Scientist: The target is a putative quinol monooxygenase from Cyanophyceae: MTVPTMHVVARIVAQAGCEEALRSALLALVEQTRQEPGCIRYDLFQNPADSTEFVTMEEWQDEAAIATHLAGEAVQSALAKCAPLLAKSPEIISYVKISA

The starting design is an antibody Fv, numbered sequentially along each chain: VH: DVQLQESGPSLVKPSQTLSLTCSVTGDSSGSNLWSWIRKFPGNRLEYMGFVFFNGFTYYNPSLKSRISITRDTSKNQYYLDLNSVTTEDTATYYCANDGGRYWGQGTLVTVSA VL: DIVLTQSPATLSVTPGNSVSLSCRASQSIGSLLHWYQQKSHESPRLLIKYASTLMSGIPSRFSGSGSGTDFTLSINSVETEDFGMYFCQQLYDAPFTFGGGTKLEIK

Backbone model:
Amino acid sequence: MTVPTMHVVARIVAQAGCEEALRSALLALVEQTRQEPGCIRYDLFQNPADSTEFVTMEEWQDEAAIATHLAGEAVQSALAKCAPLLAKSPEIISYVKISA
Amino acid sequence: DVQLQESGPSLVKPSQTLSLTCSVTGDSSGSNLWSWIRKFPGNRLEYMGFVFFNGFTYYNPSLKSRISITRDTSKNQYYLDLNSVTTEDTATYYCANDGGRYWGQGTLVTVSA
Amino acid sequence: DIVLTQSPATLSVTPGNSVSLSCRASQSIGSLLHWYQQKSHESPRLLIKYASTLMSGIPSRFSGSGSGTDFTLSINSVETEDFGMYFCQQLYDAPFTFGGGTKLEIK
Repeated sequence: MTVPTMHVVARIVAQAGCEEALRSALLALVEQTRQEPGCIRYDLFQNPADSTEFVTMEEWQDEAAIATHLAGEAVQSALAKCAPLLAKSPEIISYVKISA
Repeated sequence: DVQLQESGPSLVKPSQTLSLTCSVTGDSSGSNLWSWIRKFPGNRLEYMGFVFFNGFTYYNPSLKSRISITRDTSKNQYYLDLNSVTTEDTATYYCANDGGRYWGQGTLVTVSA
Repeated sequence: DIVLTQSPATLSVTPGNSVSLSCRASQSIGSLLHWYQQKSHESPRLLIKYASTLMSGIPSRFSGSGSGTDFTLSINSVETEDFGMYFCQQLYDAPFTFGGGTKLEIK
């Protein structure tokens, strides 16, 4: 018996010139996040047409795992490092899969 | 264009809480991060902490047990509370945004018996 | 904490001459360094962001260079309005620390 998983897309945009610093901080976050018990998938993407734009595509066991992650030290450390590098507020949206 | 202005008491007694307000006017729609910084006598600057657009806060570990930064987005105001002050907390306090693009004028707070 | 060491502490210059101010970081910070000017009774003013990007409205006689651990703020043909304090700040890791400052004064 399987419980429906939750998906998250986060869009994160660097200030011009901060792309490499943001990439490095987000890669460190990926490494830490993949070790969390409720994390099924956590992948980082960069837009090839706009190097300032990054997206995470995530799958979590349930909403409780997402809430634990967002409150956790890995996200907190990443925000402390990344906050001054961002051009705009991150956009974080949760989804449920509706296709088979 | 954004304007920031600090307000609060200029004199605080030791052991009390220092409470300051940063009032923001102008177009702040692009701002993500609001910081508090202080300048001690002798021109030493110390980064105290920030509040991020989503309410996340960071506090300098040197102040972590004493500092609180909060906000009221409906008033476009940001607040600093520093507990249990001593004479060593005497400084000019600034609020700033966007990694230092805009600063308030600063307010001198003296901690004295 | 990342320590920024600014040198010299005081720099005396005759207007019209050029100067360079140094900021050294205790570890590599890439290019994540800002330069500020603070005149008496004023707030800090951001001159250079990310080591080398001149802020809008700042005179072109100001420039920044460096990466990693060693950074330089240069002022070509110093003007009387340039005297005051200069600070560097790193944005690499919180707390986002400042250097001790360089006082630029008239010779």

How does it sit?

Colleague: The structures are computed, and every change in binding is a prediction rather than a measurement. The Fv straddles the target helix carrying Gln76 to Leu85. Heavy Phe50, Phe52, Phe53, Phe56 and Tyr58, in CDR-H2, cover that helix and the following loop, where heavy Asn32 hydrogen-bonds to Ser89. Light CDR-L3 meets the target's Ala80 and Pro84, while light Leu32 and Tyr50 reach a neighbouring patch around Gln15, Cys18 and Ala21.

Scientist: Light Tyr92, in CDR-L3, grazes the target's Lys81. Is complex formation favoured or disfavoured by Y92W?

Colleague: Neither, by prediction. Tryptophan also just brushes Lys81, so the larger ring seems to find nothing more to cover.

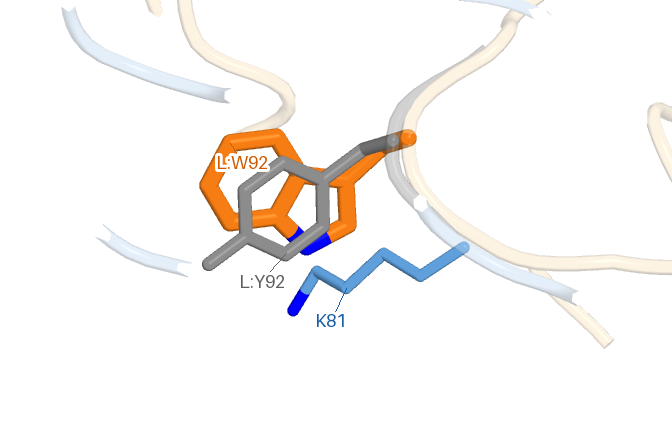
Light Y92W beside target Lys81, with the old side chain gray, the new one orange and target residues blue. Here and below, any dashes link polar atoms that lie close in one sampled model; a bond that most other predictions lack is treated as absent in the text.

Scientist: Heavy Phe56 rests on the target's Gln76 and Leu79, and light Phe96 on Pro84. Would heavy F56H with light F96L beat the parent sequence?

Colleague: Probably not; it is predicted to fall short. The variant has no reliable placement, so its contacts are unknown. Both edits reduce nonpolar surface facing the helix, a possible cause.

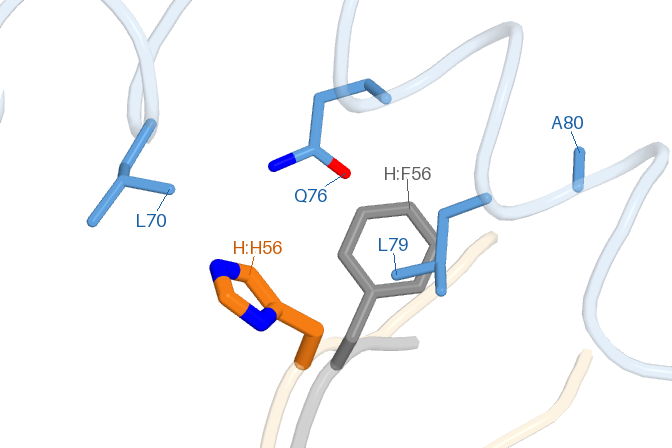
Heavy F56H with target Leu70, Gln76, Leu79 and Ala80.

Scientist: Light Ala94, in CDR-L3, touches the target's Ala80. Does A94P strengthen binding?

Colleague: Yes, predicted binding is much stronger, and this becomes the parent sequence. Proline lies against both Ala80 and Lys81. Its compact ring probably fits the helix surface while stiffening the loop. Elsewhere, heavy Phe56 gains Ala80, and light Tyr50 and Leu91 lose their contacts with Pro84.

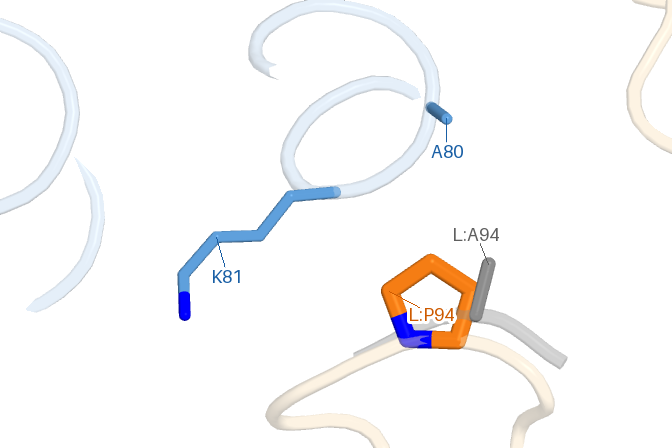
Light A94P with target Ala80 and Lys81.

Scientist: With that proline against Ala80 and Lys81, is complex formation favoured by light P94R?

Colleague: It is strongly disfavoured in the prediction, and no dependable pose emerges. Arginine gives up the rigid ring and would probably put a long, positive side chain near the target's Lys81.

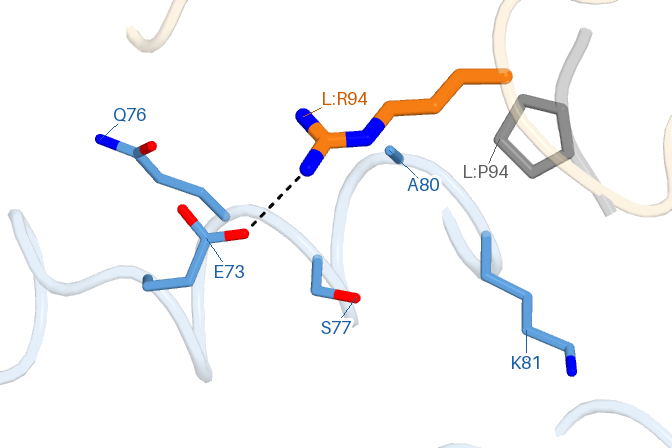
Light P94R with target Glu73, Gln76, Ser77, Ala80 and Lys81.

Scientist: Light Phe96 sits against the target's Pro84. If F96Y were built, would it beat the parent sequence?

Colleague: Probably not; it is expected to bind more weakly. Tyrosine keeps Pro84 and hydrogen-bonds to the backbone of Ala80 and Lys81, while heavy Asn32 loses a bond to the target's Ala87 backbone. The new bonds may not repay the cost of stripping water from the hydroxyl.

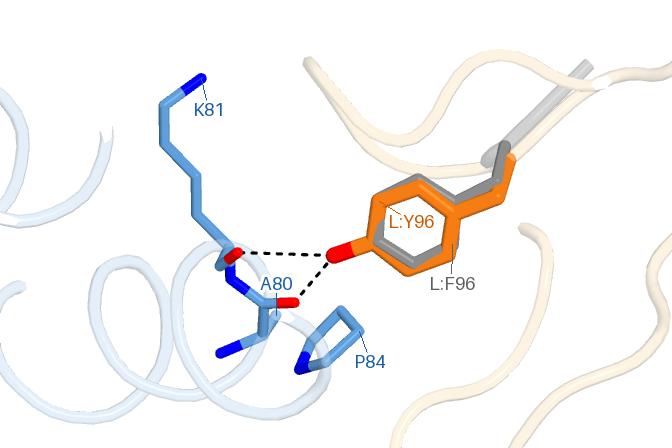
Light F96Y with target Ala80, Lys81 and Pro84.

Scientist: Heavy Phe56 covers the target's Gln76, Leu79 and Ala80, and heavy Tyr58 also meets Ala80. Does F56Y/Y58G strengthen binding?

Colleague: No, predicted binding gets much weaker. Tyr56 loses Leu79, Gly58 makes no lasting contact, and the pose shifts, separating heavy Leu33 from Pro84 and heavy Phe50 from Ala83. Removing the ring at 58 may undermine the aromatic cluster, though either edit could be responsible.

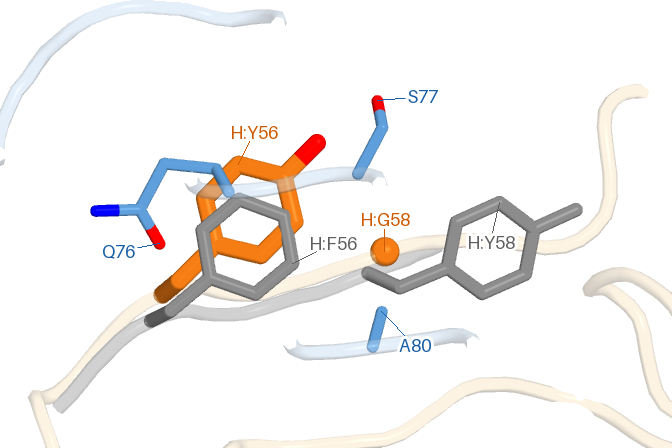
Heavy F56Y/Y58G with target Gln76, Ser77 and Ala80, the old binder laid onto the new pose.

Scientist: Heavy Phe50 contacts the target's Ala80 and Ala83; light Leu32 contacts Ala21 and Leu85. Is complex formation favoured by heavy F50L with light L32F?

Colleague: It is predicted to be heavily disfavoured. Leu50 keeps only Ala80, and Phe32 reaches the same partners as leucine did. A salt bridge from heavy Lys64 to the target's Glu73 appears but doesn't compensate. The ring at light 32 might be too bulky, but the contacts don't settle the cause.

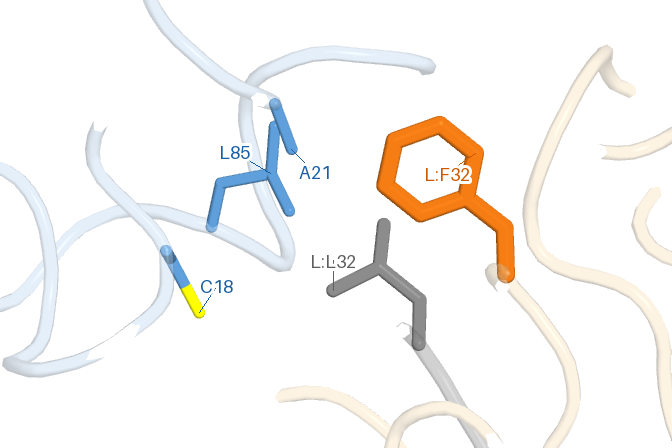
Light L32F with target Cys18, Ala21 and Leu85.

Scientist: Heavy Asn54 skims the target's Leu79 and Ser89, while heavy Ser31 and light Gly30 and Ser31 have no regular partners. Would heavy S31D/N54R with light G30L/S31N beat the parent sequence?

Colleague: Most likely, yes; it is predicted to bind better, and all these edits carry forward. Heavy Arg54 hydrogen-bonds to the backbone of Ile92, on a target strand, and light Leu30 settles against Ala21. Light Asn31 only grazes Gly17, and heavy Asp31 stays free. The arginine and leucine plausibly help by widening the interface, but neither is tested alone.

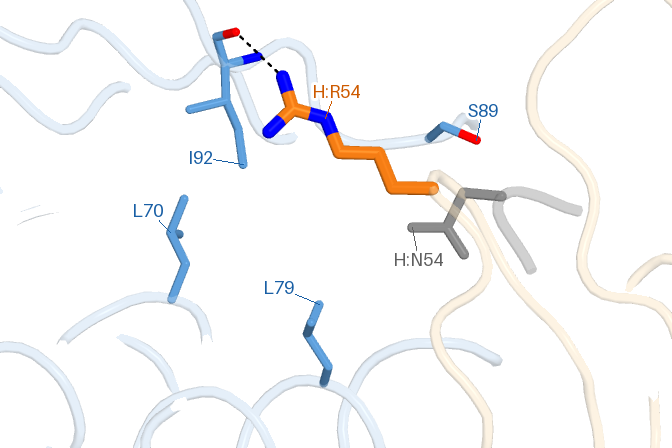
Heavy N54R with target Leu70, Leu79, Ser89 and Ile92.

Scientist: Heavy Asn32 now only brushes the target's Ser89. Light Tyr50 lies against Gln15 and Cys18 and bonds to the Pro84 backbone. Does heavy N32D with light Y50H strengthen binding?

Colleague: Yes, computed binding improves, and both edits join the parent sequence. Asp32 hydrogen-bonds to Ser89, while His50 keeps Gln15 and Cys18 without the Pro84 bond. A carboxylate is a good acceptor for serine's hydroxyl, which may explain the gain, though histidine could contribute too.

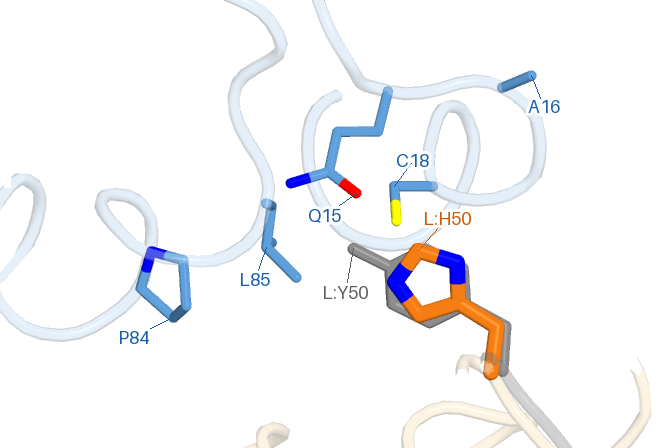
Light Y50H with target Gln15, Ala16, Cys18, Pro84 and Leu85.

Scientist: Heavy Asp32 holds Ser89, light Asn31 grazes Gly17, light Leu32 touches Leu85, and light Phe96 touches Pro84. Is complex formation favoured by heavy D32T with light N31T/L32D/F96Y?

Colleague: It is sharply disfavoured in the prediction. Heavy Thr32 loses the hydrogen bond, light Thr31 loses contact, and light Asp32 scarcely reaches Ala21 and Leu85. Tyr96 keeps Pro84 and bonds to the Ala80 backbone, but was already unfavourable alone. A charge facing that nonpolar patch probably adds to the damage.

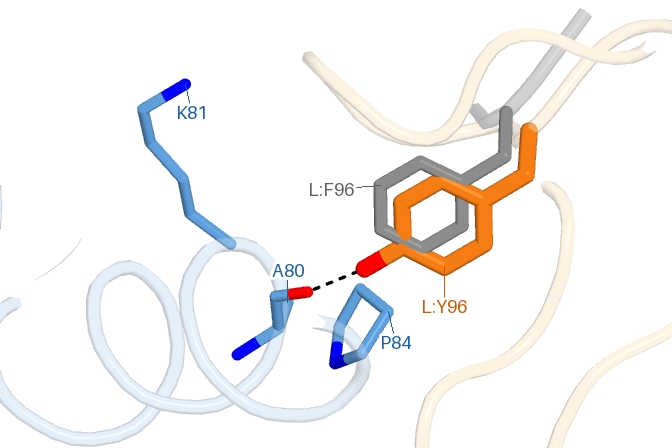
Light F96Y with target Ala80, Lys81 and Pro84.

Scientist: Heavy Gly30 skims the target's Ser89, Leu33 covers Ala83 and Pro84, and Phe56 covers Gln76 and Leu79. Light Tyr92's backbone bonds to Lys81. Would heavy G30Y/L33I/F56M with light Y92V beat the parent sequence?

Colleague: Probably not; it is predicted to fall far short. Tyr30 finds no partner, Ile33 loses Pro84, Met56 trades Gln76 for Ala80, and Val92 loses the backbone bond. The fit along the helix seems to loosen, with no single edit clearly at fault.

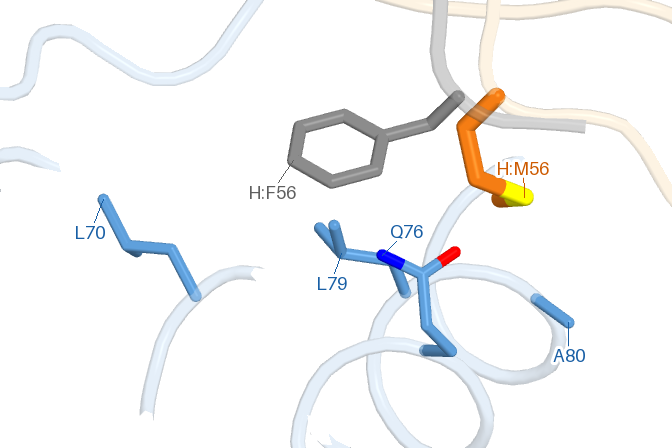
Heavy F56M with target Leu70, Gln76, Leu79 and Ala80.

Scientist: Heavy Leu33 covers Ala83 and Pro84, and light His50 meets Gln15 and Cys18. Does heavy L33A with light H50E strengthen binding?

Colleague: No, modelled binding gets weaker. Ala33 no longer holds on to the helix, and Glu50 keeps only Cys18. Either the lost nonpolar cover or the loss of Gln15 could account for it.

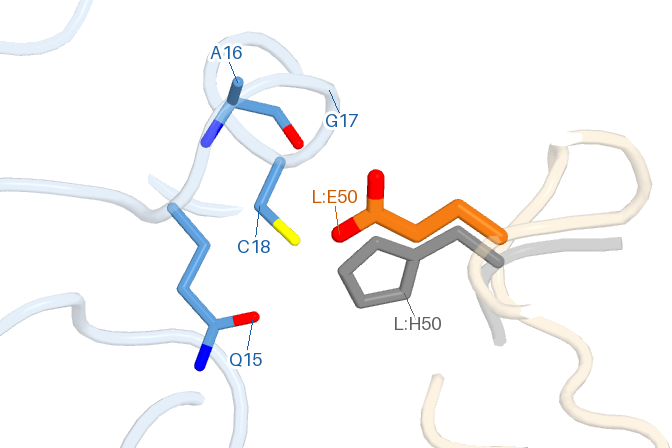
Light H50E with target Gln15, Ala16, Gly17 and Cys18.

Scientist: Light Asp93 forms a salt bridge with the target's Lys81. Is complex formation favoured or disfavoured by D93E?

Colleague: Neither; predicted formation is about the same. Yet glutamate loses the bridge, and light Tyr92's backbone bond to Lys81 goes too. Perhaps these bonds are worth little because water competes for the lysine.

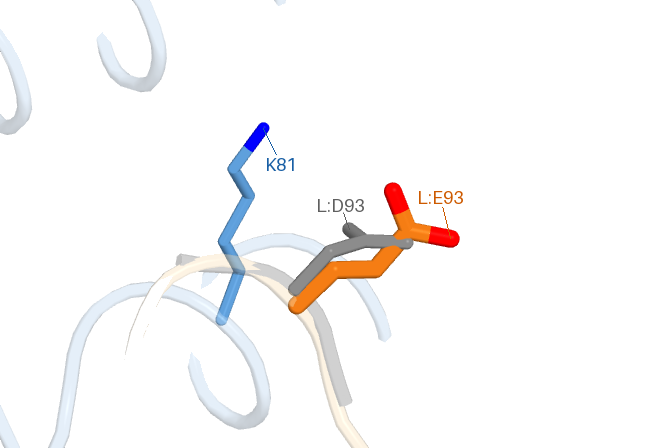
Light D93E with target Lys81.

Scientist: Heavy Arg54 bonds to the target's Ile92 backbone, and heavy Thr57 just reaches Gln76. Would R54D/T57L beat the parent sequence?

Colleague: Probably not; weaker binding is expected. Neither new residue keeps a contact, heavy Phe53 loses Ile92, and light His50 loses Gln15. Aspartate is short and cannot donate a hydrogen bond to a backbone carbonyl, which may matter, though Leu57 could share the blame.

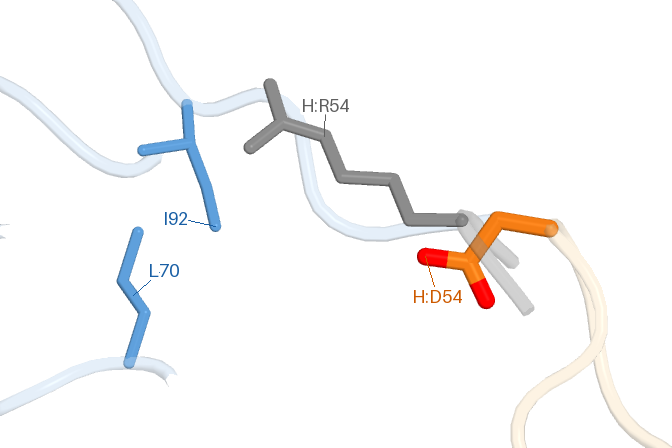
Heavy R54D with target Leu70 and Ile92.

Scientist: Heavy Gly99, in CDR-H3, has no consistent contact. Does G99N strengthen binding?

Colleague: No, predicted binding stays about the same. Asparagine touches the target's Pro84 and bonds to its backbone, but that may only offset the water it sheds. Glycine stays.

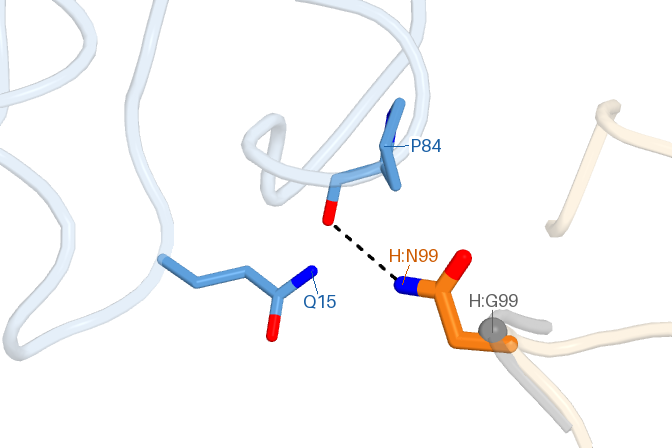
Heavy G99N with target Gln15 and Pro84.

Scientist: Heavy Phe50 lies against the target's Ala80 and Ala83. Is complex formation favoured or disfavoured by F50T?

Colleague: Neither, according to the prediction. Threonine loses both contacts, but heavy Phe52 picks up Leu79 and Ala80, and Phe53 picks up Ala83, each giving up some loop contact. The neighbouring rings apparently cover for the missing one.

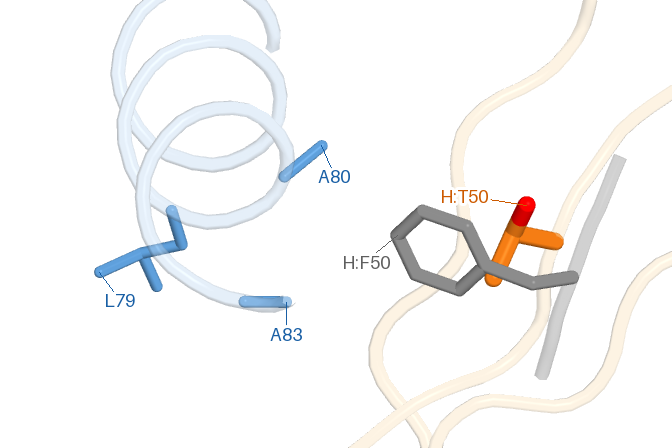
Heavy F50T with target Leu79, Ala80 and Ala83.

Scientist: Heavy Arg54 bonds to the target's Ile92, and light Tyr92's backbone to Lys81. Would heavy R54I with light Y92E beat the parent sequence?

Colleague: Probably not; it is predicted to trail. Glu92 keeps the backbone bond and adds a salt bridge to Lys81, but Ile54 has no stable partner. This again suggests that Arg54's reach matters more than charge pairing with Lys81, although the edits aren't separated.

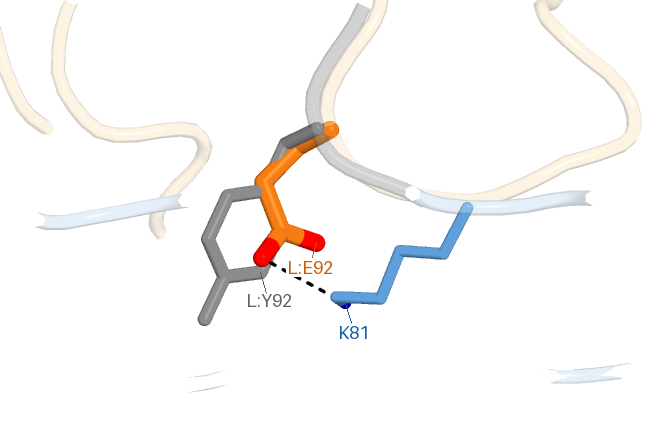
Light Y92E with target Lys81.

Scientist: Heavy Phe50 meets Ala80 and Ala83, and light Pro94 meets Ala80 and Lys81. Does heavy F50Y with light P94L strengthen binding?

Colleague: No, predicted binding is much weaker. Tyr50 only skims Leu79 and Ala80, and Leu94 loses Lys81. Heavy Leu33, heavy Tyr58 and light Leu30 also lose contacts. Losing proline is a likely cause, given how alanine and arginine fare there, but the added hydroxyl may hurt too.

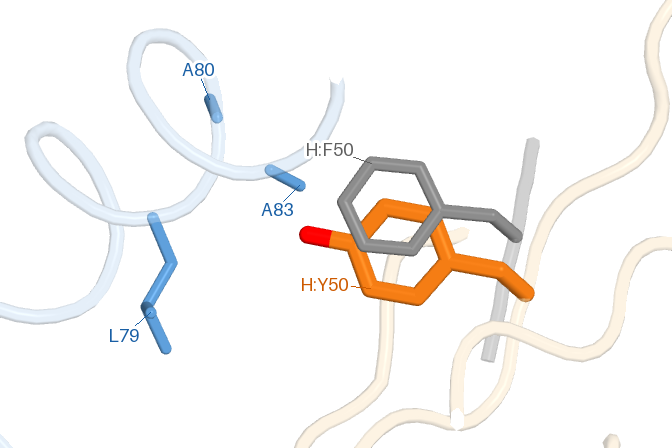
Heavy F50Y with target Leu79, Ala80 and Ala83.

Scientist: Which design comes out best overall?

Colleague: The one with heavy S31D/N32D/N54R and light G30L/S31N/Y50H/A94P. It has a confidently modelled interface and is predicted to bind far better than the start.

Its sequence is: VH: DVQLQESGPSLVKPSQTLSLTCSVTGDSSGDDLWSWIRKFPGNRLEYMGFVFFRGFTYYNPSLKSRISITRDTSKNQYYLDLNSVTTEDTATYYCANDGGRYWGQGTLVTVSA VL: DIVLTQSPATLSVTPGNSVSLSCRASQSILNLLHWYQQKSHESPRLLIKHASTLMSGIPSRFSGSGSGTDFTLSINSVETEDFGMYFCQQLYDPPFTFGGGTKLEIK

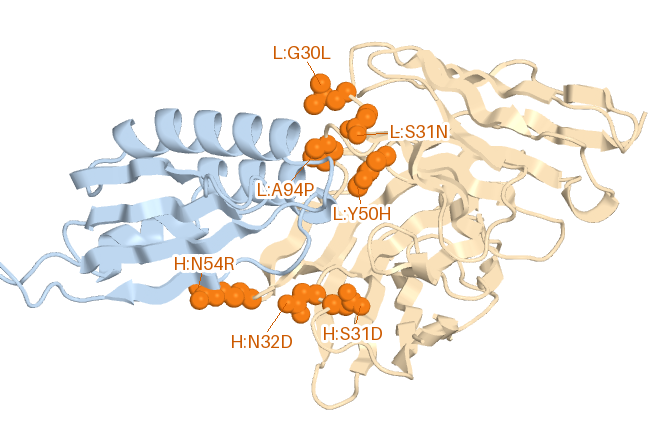
The whole final complex, with the target pale blue, the binder pale orange and side chains that differ from the start as orange spheres.

Scientist: What does this target want from a binder?

Colleague: The predictions favour close, nonpolar cover of its helix around Leu79, Ala80, Ala83 and Pro84. The clearest preferences are proline at light 94 and phenylalanine over tyrosine at light 96. Heavy Leu33 and the rings at heavy 52, 53, 56 and 58 supply much of the remaining cover, while heavy 50 tolerates threonine.

At the edges, on evidence from combined edits, they favour a long hydrogen-bond donor at heavy 54 for Ile92, aspartate at heavy 32 for Ser89, leucines at light 30 and 32 for Ala21 and Leu85, and histidine at light 50 for Gln15 and Cys18.

They argue against replacing the proline, stripping the cover at heavy 33, 56 or 58, or putting charge against the nonpolar patches. Extra polar bonds to Lys81 or the helix backbone bring no predicted gain in these variants.